# A minibinder against a tyrosine-lined face of a DinB-like protein

A tyrosine stood at the heart of this site, within reach of two helices of a 64-residue minibinder. It belonged to the target, a DinB-like domain-containing protein from Ferroacidibacillus organovorans.

Target sequence: MFVTDKTMNLFLRISEYRVVGNYLPKVRRCLDSLNTQQLWEHETHEANSVGGILLHICEQFDRHTARYNQVGTVTAAGIEDYFPDMGLSPEELVAKIEETFTAWQRAIHELLSDESRVVDLFSIYHLIEHTSYHLGQIVDRVQRKTGESFQFVQKDLNERSLRAIVEDETVE

Starting binder sequence: MYEFETAEELYEFLIEQHRDFVREHDMTPGVLLEHRAFMEEFLEDLGIDMTDMTDEEFYEYMYS

That tyrosine was Y125, and the same face of the target offered F122, E129 and Y133. All structures and binding effects described here were computed, and none was measured. Each mutant carried one or two replacements in the binder and was compared with the parent sequence, meaning the best design up to that point.

## Around target Y133 and G136

The first mutant combined M to A at position 27 with Y to R at position 59, and it was far inferior by the score. Binder M27, in a loop, had rested on target Y133, while Y59 in helix 3 had no lasting contact. No reliable complex was predicted. Alanine may have been too short to cover the ring, but either replacement could have been responsible.

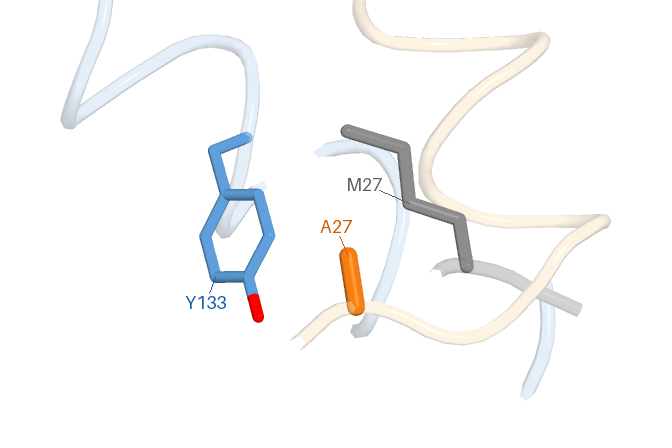
M to A at position 27 beside target Y133, with the old side chain gray, the new one orange and target residues blue. Dashes in these pictures mark polar contacts in a single prediction; the text counts only contacts that most of the models share.

Q to D at position 17, together with V to S at position 31, was also far inferior. Binder Q17 in helix 1 had lain against target F122 and Y125, and V31 in helix 2 against target Y133, Q137 and D140. Both new side chains offered less nonpolar surface, which may explain why no dependable pose emerged.

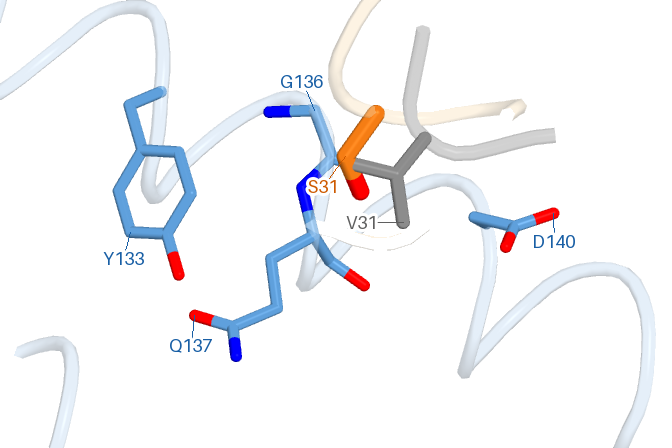
V to S at position 31, with target Y133, G136, Q137 and D140.

E to Q at position 34 was superior by the score and became the parent sequence. This helix 2 residue kept its packing against target G136 and V139 but gave up a hydrogen bond to target Q143. Binder H35 gained a backbone hydrogen bond to target S132. Glutamine retains glutamate's size and polarity without its charge, which may have suited a spot near target D140.

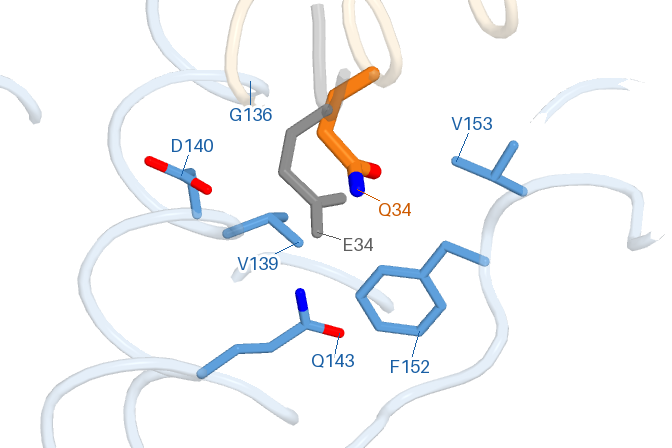
E to Q at position 34, with target G136, V139, D140, Q143, F152 and V153.

Pairing V to I at position 31 with A to I at position 37 gave a far inferior mutant. Binder I31 touched target Y133, G136 and Q137 as valine had, but I37 lost alanine's contact with target V153. The binder shifted, and its Y2 and L10 left target F122 and L121. The added bulk may have disturbed the seating of helix 2.

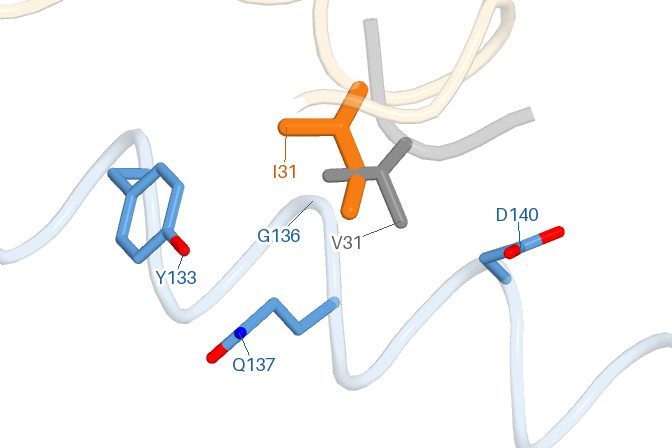
V to I at position 31, with target Y133, G136, Q137 and D140.

## Target F11 and the central helix

L to F at position 46 with E to L at position 56 was inferior by the score. In helix 2, the new ring kept leucine's contacts with target F11 and I14 and added target L10. Position 56 made no stable contact in either form. Farther away, binder V31 lost target G136 and H35 lost its backbone bond to target S132, so the local gain may have been paid for elsewhere.

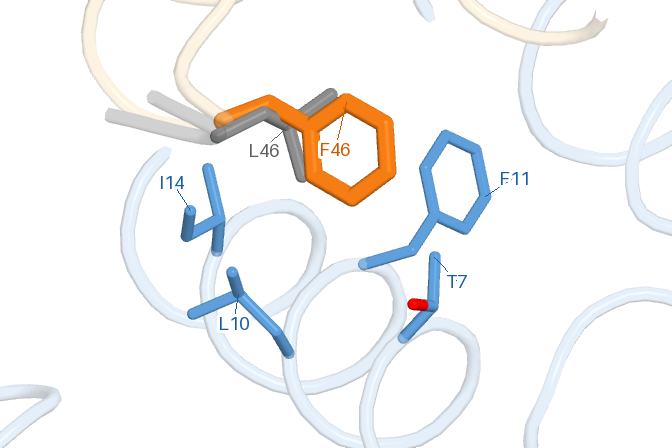
L to F at position 46, with target T7, L10, F11 and I14.

L to M at position 14, in helix 1, proved far inferior. Methionine preserved the packing and backbone hydrogen bond with target Y125 and also reached target F11. However, binder H35 lost its hydrogen bond to target E129 and its backbone bond to S132, and binder L43 left target Y125. Branched leucine probably supported the surrounding interface better than the more flexible methionine.

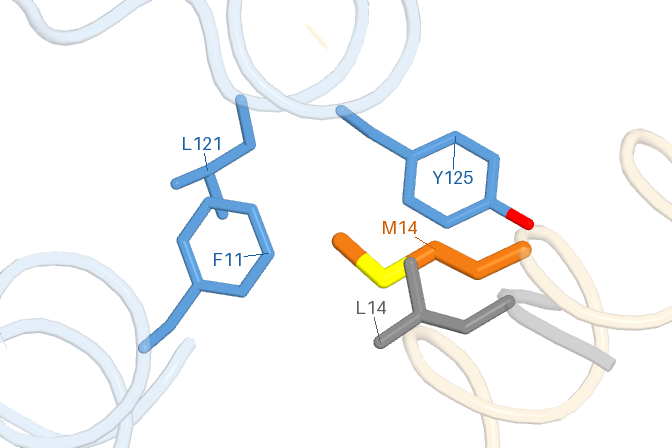
L to M at position 14, with target F11, L121 and Y125.

The mutant with Q to H at position 34 and M to Q at position 39 was far inferior by the score. Binder Q34 had covered target G136 and V139, and M39 had nestled against target Y125, E129 and S132. The complex could no longer be placed with confidence. Burying a polar amide at 39 may have been costly, though histidine's share was unknown.

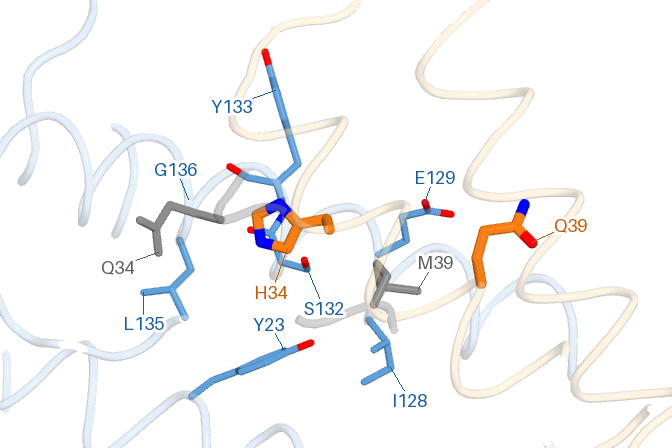
M to Q at position 39 and Q to H at position 34, laid onto the parent pose, with target Y23, I128, E129, S132, Y133, L135 and G136.

F to Y at position 42 with D to E at position 55 was superior, and both replacements entered the parent sequence. In helix 2, tyrosine kept the ring against target I14, R18 and Y125, traded F11 for I128, and hydrogen-bonded to target S15. In helix 3, where aspartate had made no lasting contact, the longer glutamate reached target L10 and formed a salt bridge with target R13. Either could have supplied the gain.

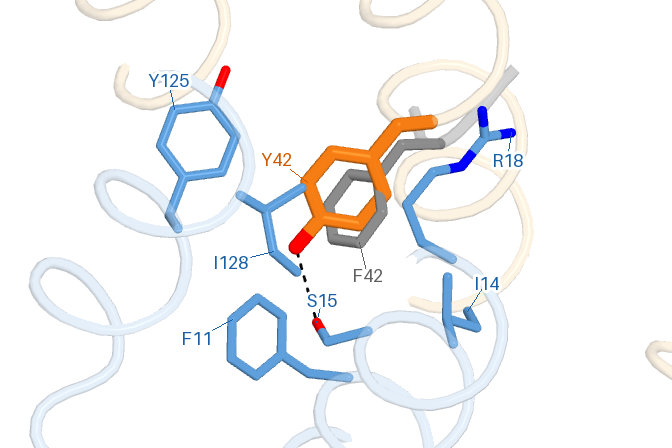
F to Y at position 42, with target F11, I14, S15, R18, Y125 and I128.

## Target V139 and the aromatic patch beside E129

Q to L at position 34 was far inferior by the score. Binder Q34 had leaned on target G136 and V139, and with leucine no trustworthy pose was found. Those contacts did not explain the result, since leucine would ordinarily suit such neighbors.

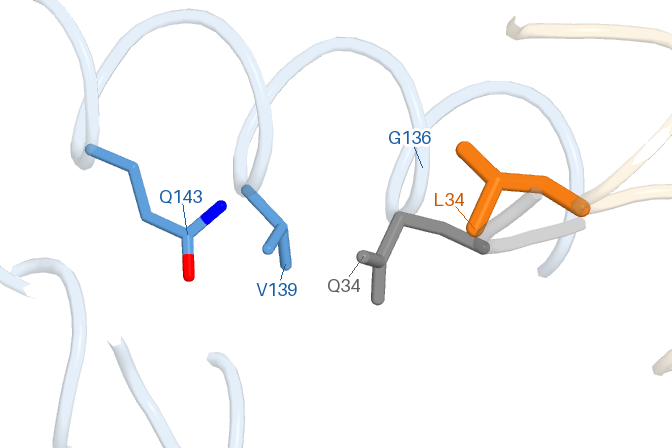
Q to L at position 34, with target G136, V139 and Q143.

F to Q at position 21 was about level with the parent sequence, which was retained. The helix 1 ring had spanned target H126, E129, H130 and Y133, whereas glutamine hydrogen-bonded to H126 and E129. The binder moved, losing the bond from its H18 to target E129 and the contact of its M27 with target Y133. New polar bonds apparently offset the losses.

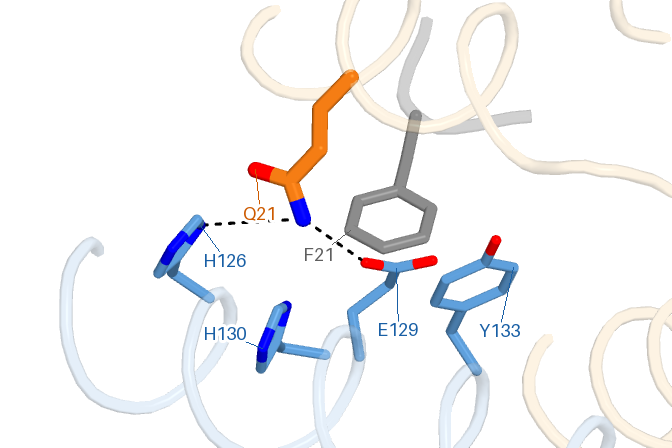
F to Q at position 21, with target H126, E129, H130 and Y133.

F to D at position 21 came out far inferior. No credible pose remained once the ring over target H126, E129, H130 and Y133 was gone. Unlike glutamine, aspartate is short and negative, and it was probably repelled by target E129.

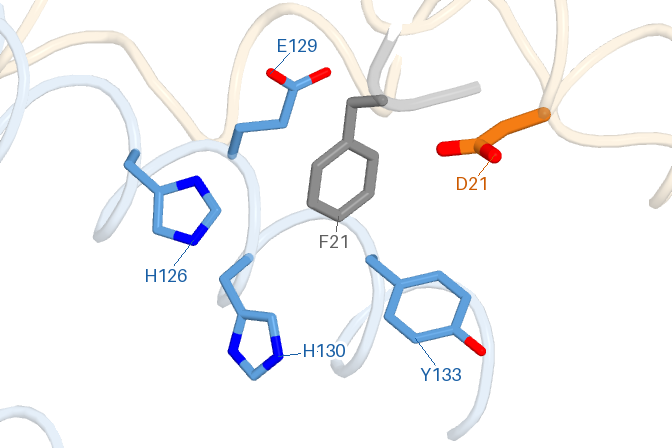
F to D at position 21, laid onto the parent pose, with target H126, E129, H130 and Y133.

Q to N at position 17 was likewise far inferior by the score. Binder Q17 had rested on target F122, and the mutant had no reliable placement. Asparagine keeps the amide but is one carbon shorter, suggesting that reach mattered here.

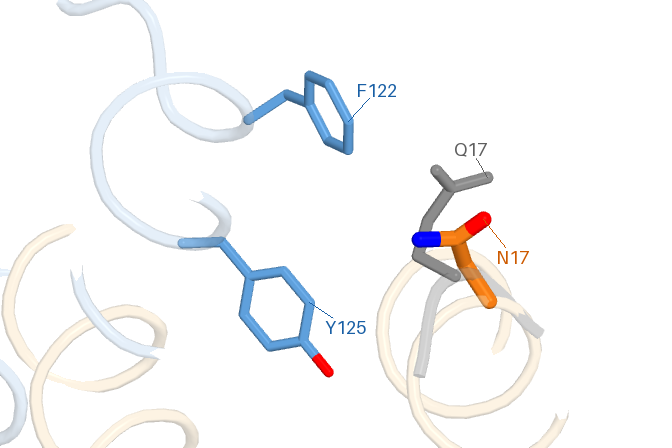
Q to N at position 17, laid onto the parent pose, with target F122 and Y125.

## The target's arginines and their neighbors

Combining F to M at position 21 with E to R at position 41 gave a far inferior mutant. Binder F21 had covered the patch around target H130, and E41 in helix 2 had formed a salt bridge with target R18. No dependable complex was predicted. Setting arginine opposite arginine was a plausible cause, although the ring was lost too.

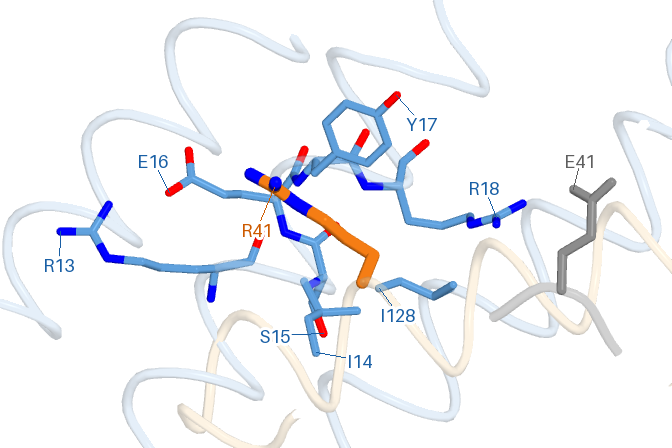
E to R at position 41, laid onto the parent pose, with target R13, I14, S15, E16, Y17, R18 and I128.

F to L at position 21, again with E to R at position 41, was far inferior too. In a shifted pose, binder L21 touched target Y125 and H126, while R41 lost the bridge to target R18 and lay against the like-charged target R163. The shared charge reversal was suspect in both mutants, but it was never tested alone.

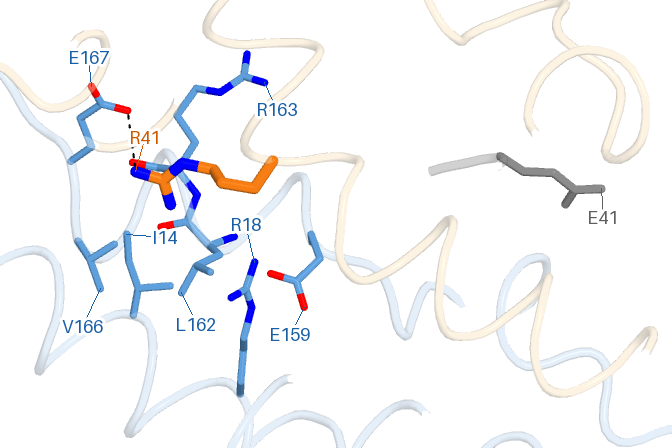
E to R at position 41, with the old binder laid onto the new pose and target I14, R18, E159, L162, R163, V166 and E167.

E to Q at position 55 was far inferior by the score. Binder E55 had touched target L10 and paired with target R13, and the mutant yielded no convincing pose. Glutamine has nearly the same shape, so the negative charge probably mattered in this parent sequence.

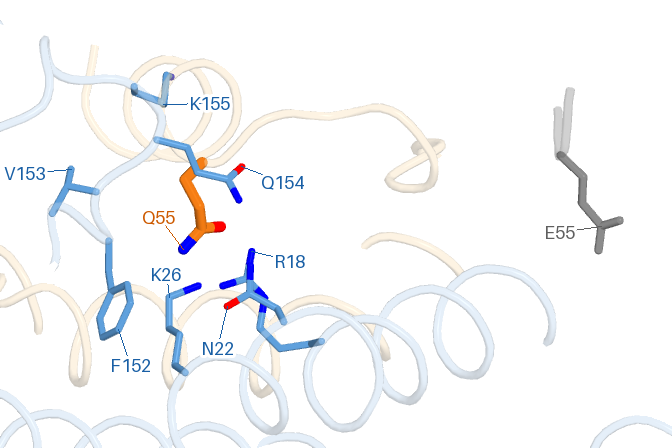
E to Q at position 55, laid onto the parent pose, with target R18, N22, K26, F152, V153, Q154 and K155.

Y to S at position 42 also proved far inferior. Binder Y42 had filled the space among target I14, R18, Y125 and I128 while bonding to target S15. With serine the pose was uncertain, presumably because a hydroxyl without the ring could neither fill that space nor reach as far.

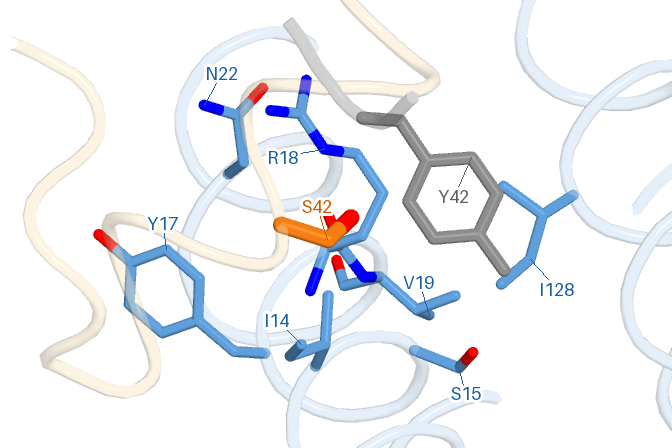
Y to S at position 42, laid onto the parent pose, with target I14, S15, Y17, R18, V19, N22 and I128.

## Along binder helix 2 and its flanks

H to L at position 35 with M to L at position 50 was far inferior by the score. Binder H35 had hydrogen-bonded to target E129, S132 and the backbone of Y133, whereas leucine merely touched S132 and Y133. Position 50 had no persistent contact in either form. The binder shifted and its F38 left target K26 and L135, suggesting that histidine had helped anchor the helix.

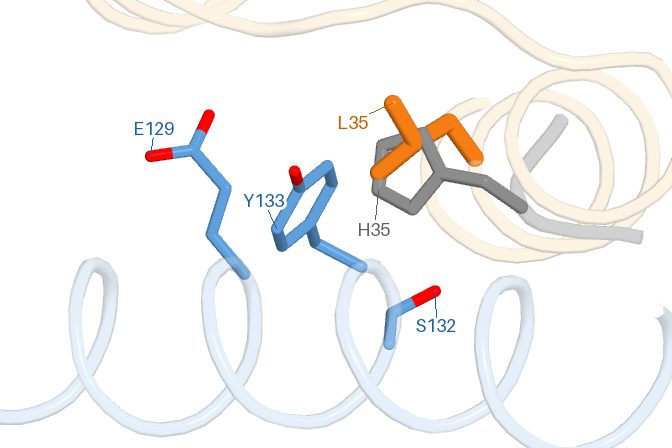
H to L at position 35, with target E129, S132 and Y133.

Q to L at position 34 with E to K at position 44 was superior by the score and became the parent sequence. Binder L34 kept the contacts with target G136 and V139 and added D140, while binder F38 gained target V153. K44 gave up glutamate's salt bridge to target K155 and found no stable partner. The same leucine alone had been far inferior, so its effect evidently depended on position 44, for reasons the contacts did not reveal.

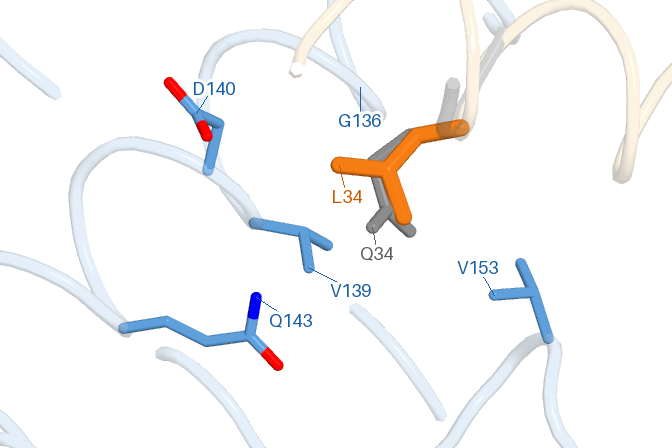
Q to L at position 34, with target G136, V139, D140, Q143 and V153.

D to G at position 26 with D to P at position 49 was far inferior. Binder D26, in a loop, had no lasting contact, and D49 in helix 2 had touched target I14. No reliable pose was obtained. Glycine can loosen a loop and proline can break a helix, so either might have altered the binder's shape.

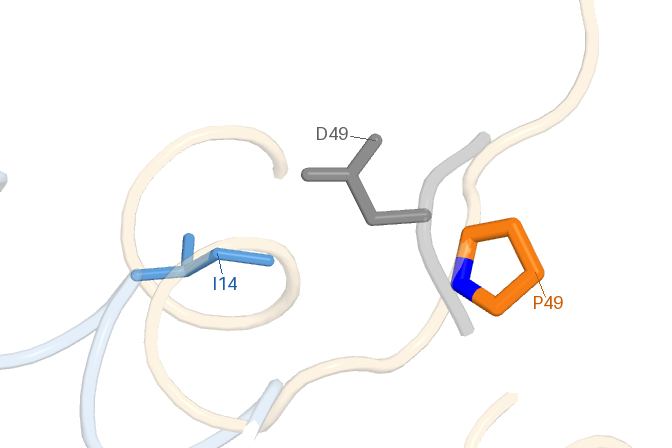
D to P at position 49, laid onto the parent pose, with target I14.

## The whole interface

The best design overall carried L34, Y42, K44 and E55. It was far superior to the starting binder by the score, and its interface was predicted with confidence.

Final binder sequence: MYEFETAEELYEFLIEQHRDFVREHDMTPGVLLLHRAFMEEYLKDLGIDMTDMTEEEFYEYMYS

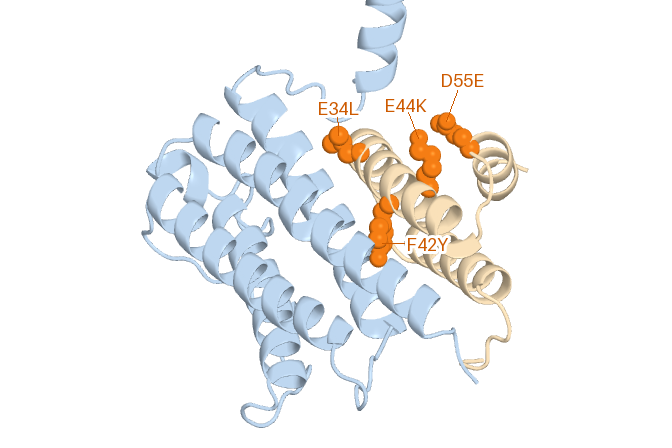
The whole final complex, with the target pale blue, the binder pale orange and the side chains that differ from the start as orange spheres.

The predictions favored a mostly nonpolar binder surface with a few well-placed polar groups. On binder helix 1, they favored leucine at 14 against target Y125, the reach of glutamine at 17, and phenylalanine at 21, where glutamine was also tolerated.

On binder helix 2, the favored design had small side chains at 31 and 37, hydrogen-bonding histidine at 35, nonpolar F38, M39 and L46, and an acid at 41 facing target R18. Position 42 needed a ring among target I14, Y125 and I128, with tyrosine adding a bond to target S15. Position 34 favored glutamine over glutamate, and leucine only in company with K44. Glutamate was preferred to glutamine at 55, although it had no steady contact in the final complex.

The predictions argued against shortening binder residues 17 or 42 and against aspartate near target E129. With less certainty, because the replacements came in pairs, they also argued against positive charge opposite target R18, extra bulk at 31 and 37, and proline in helix 2.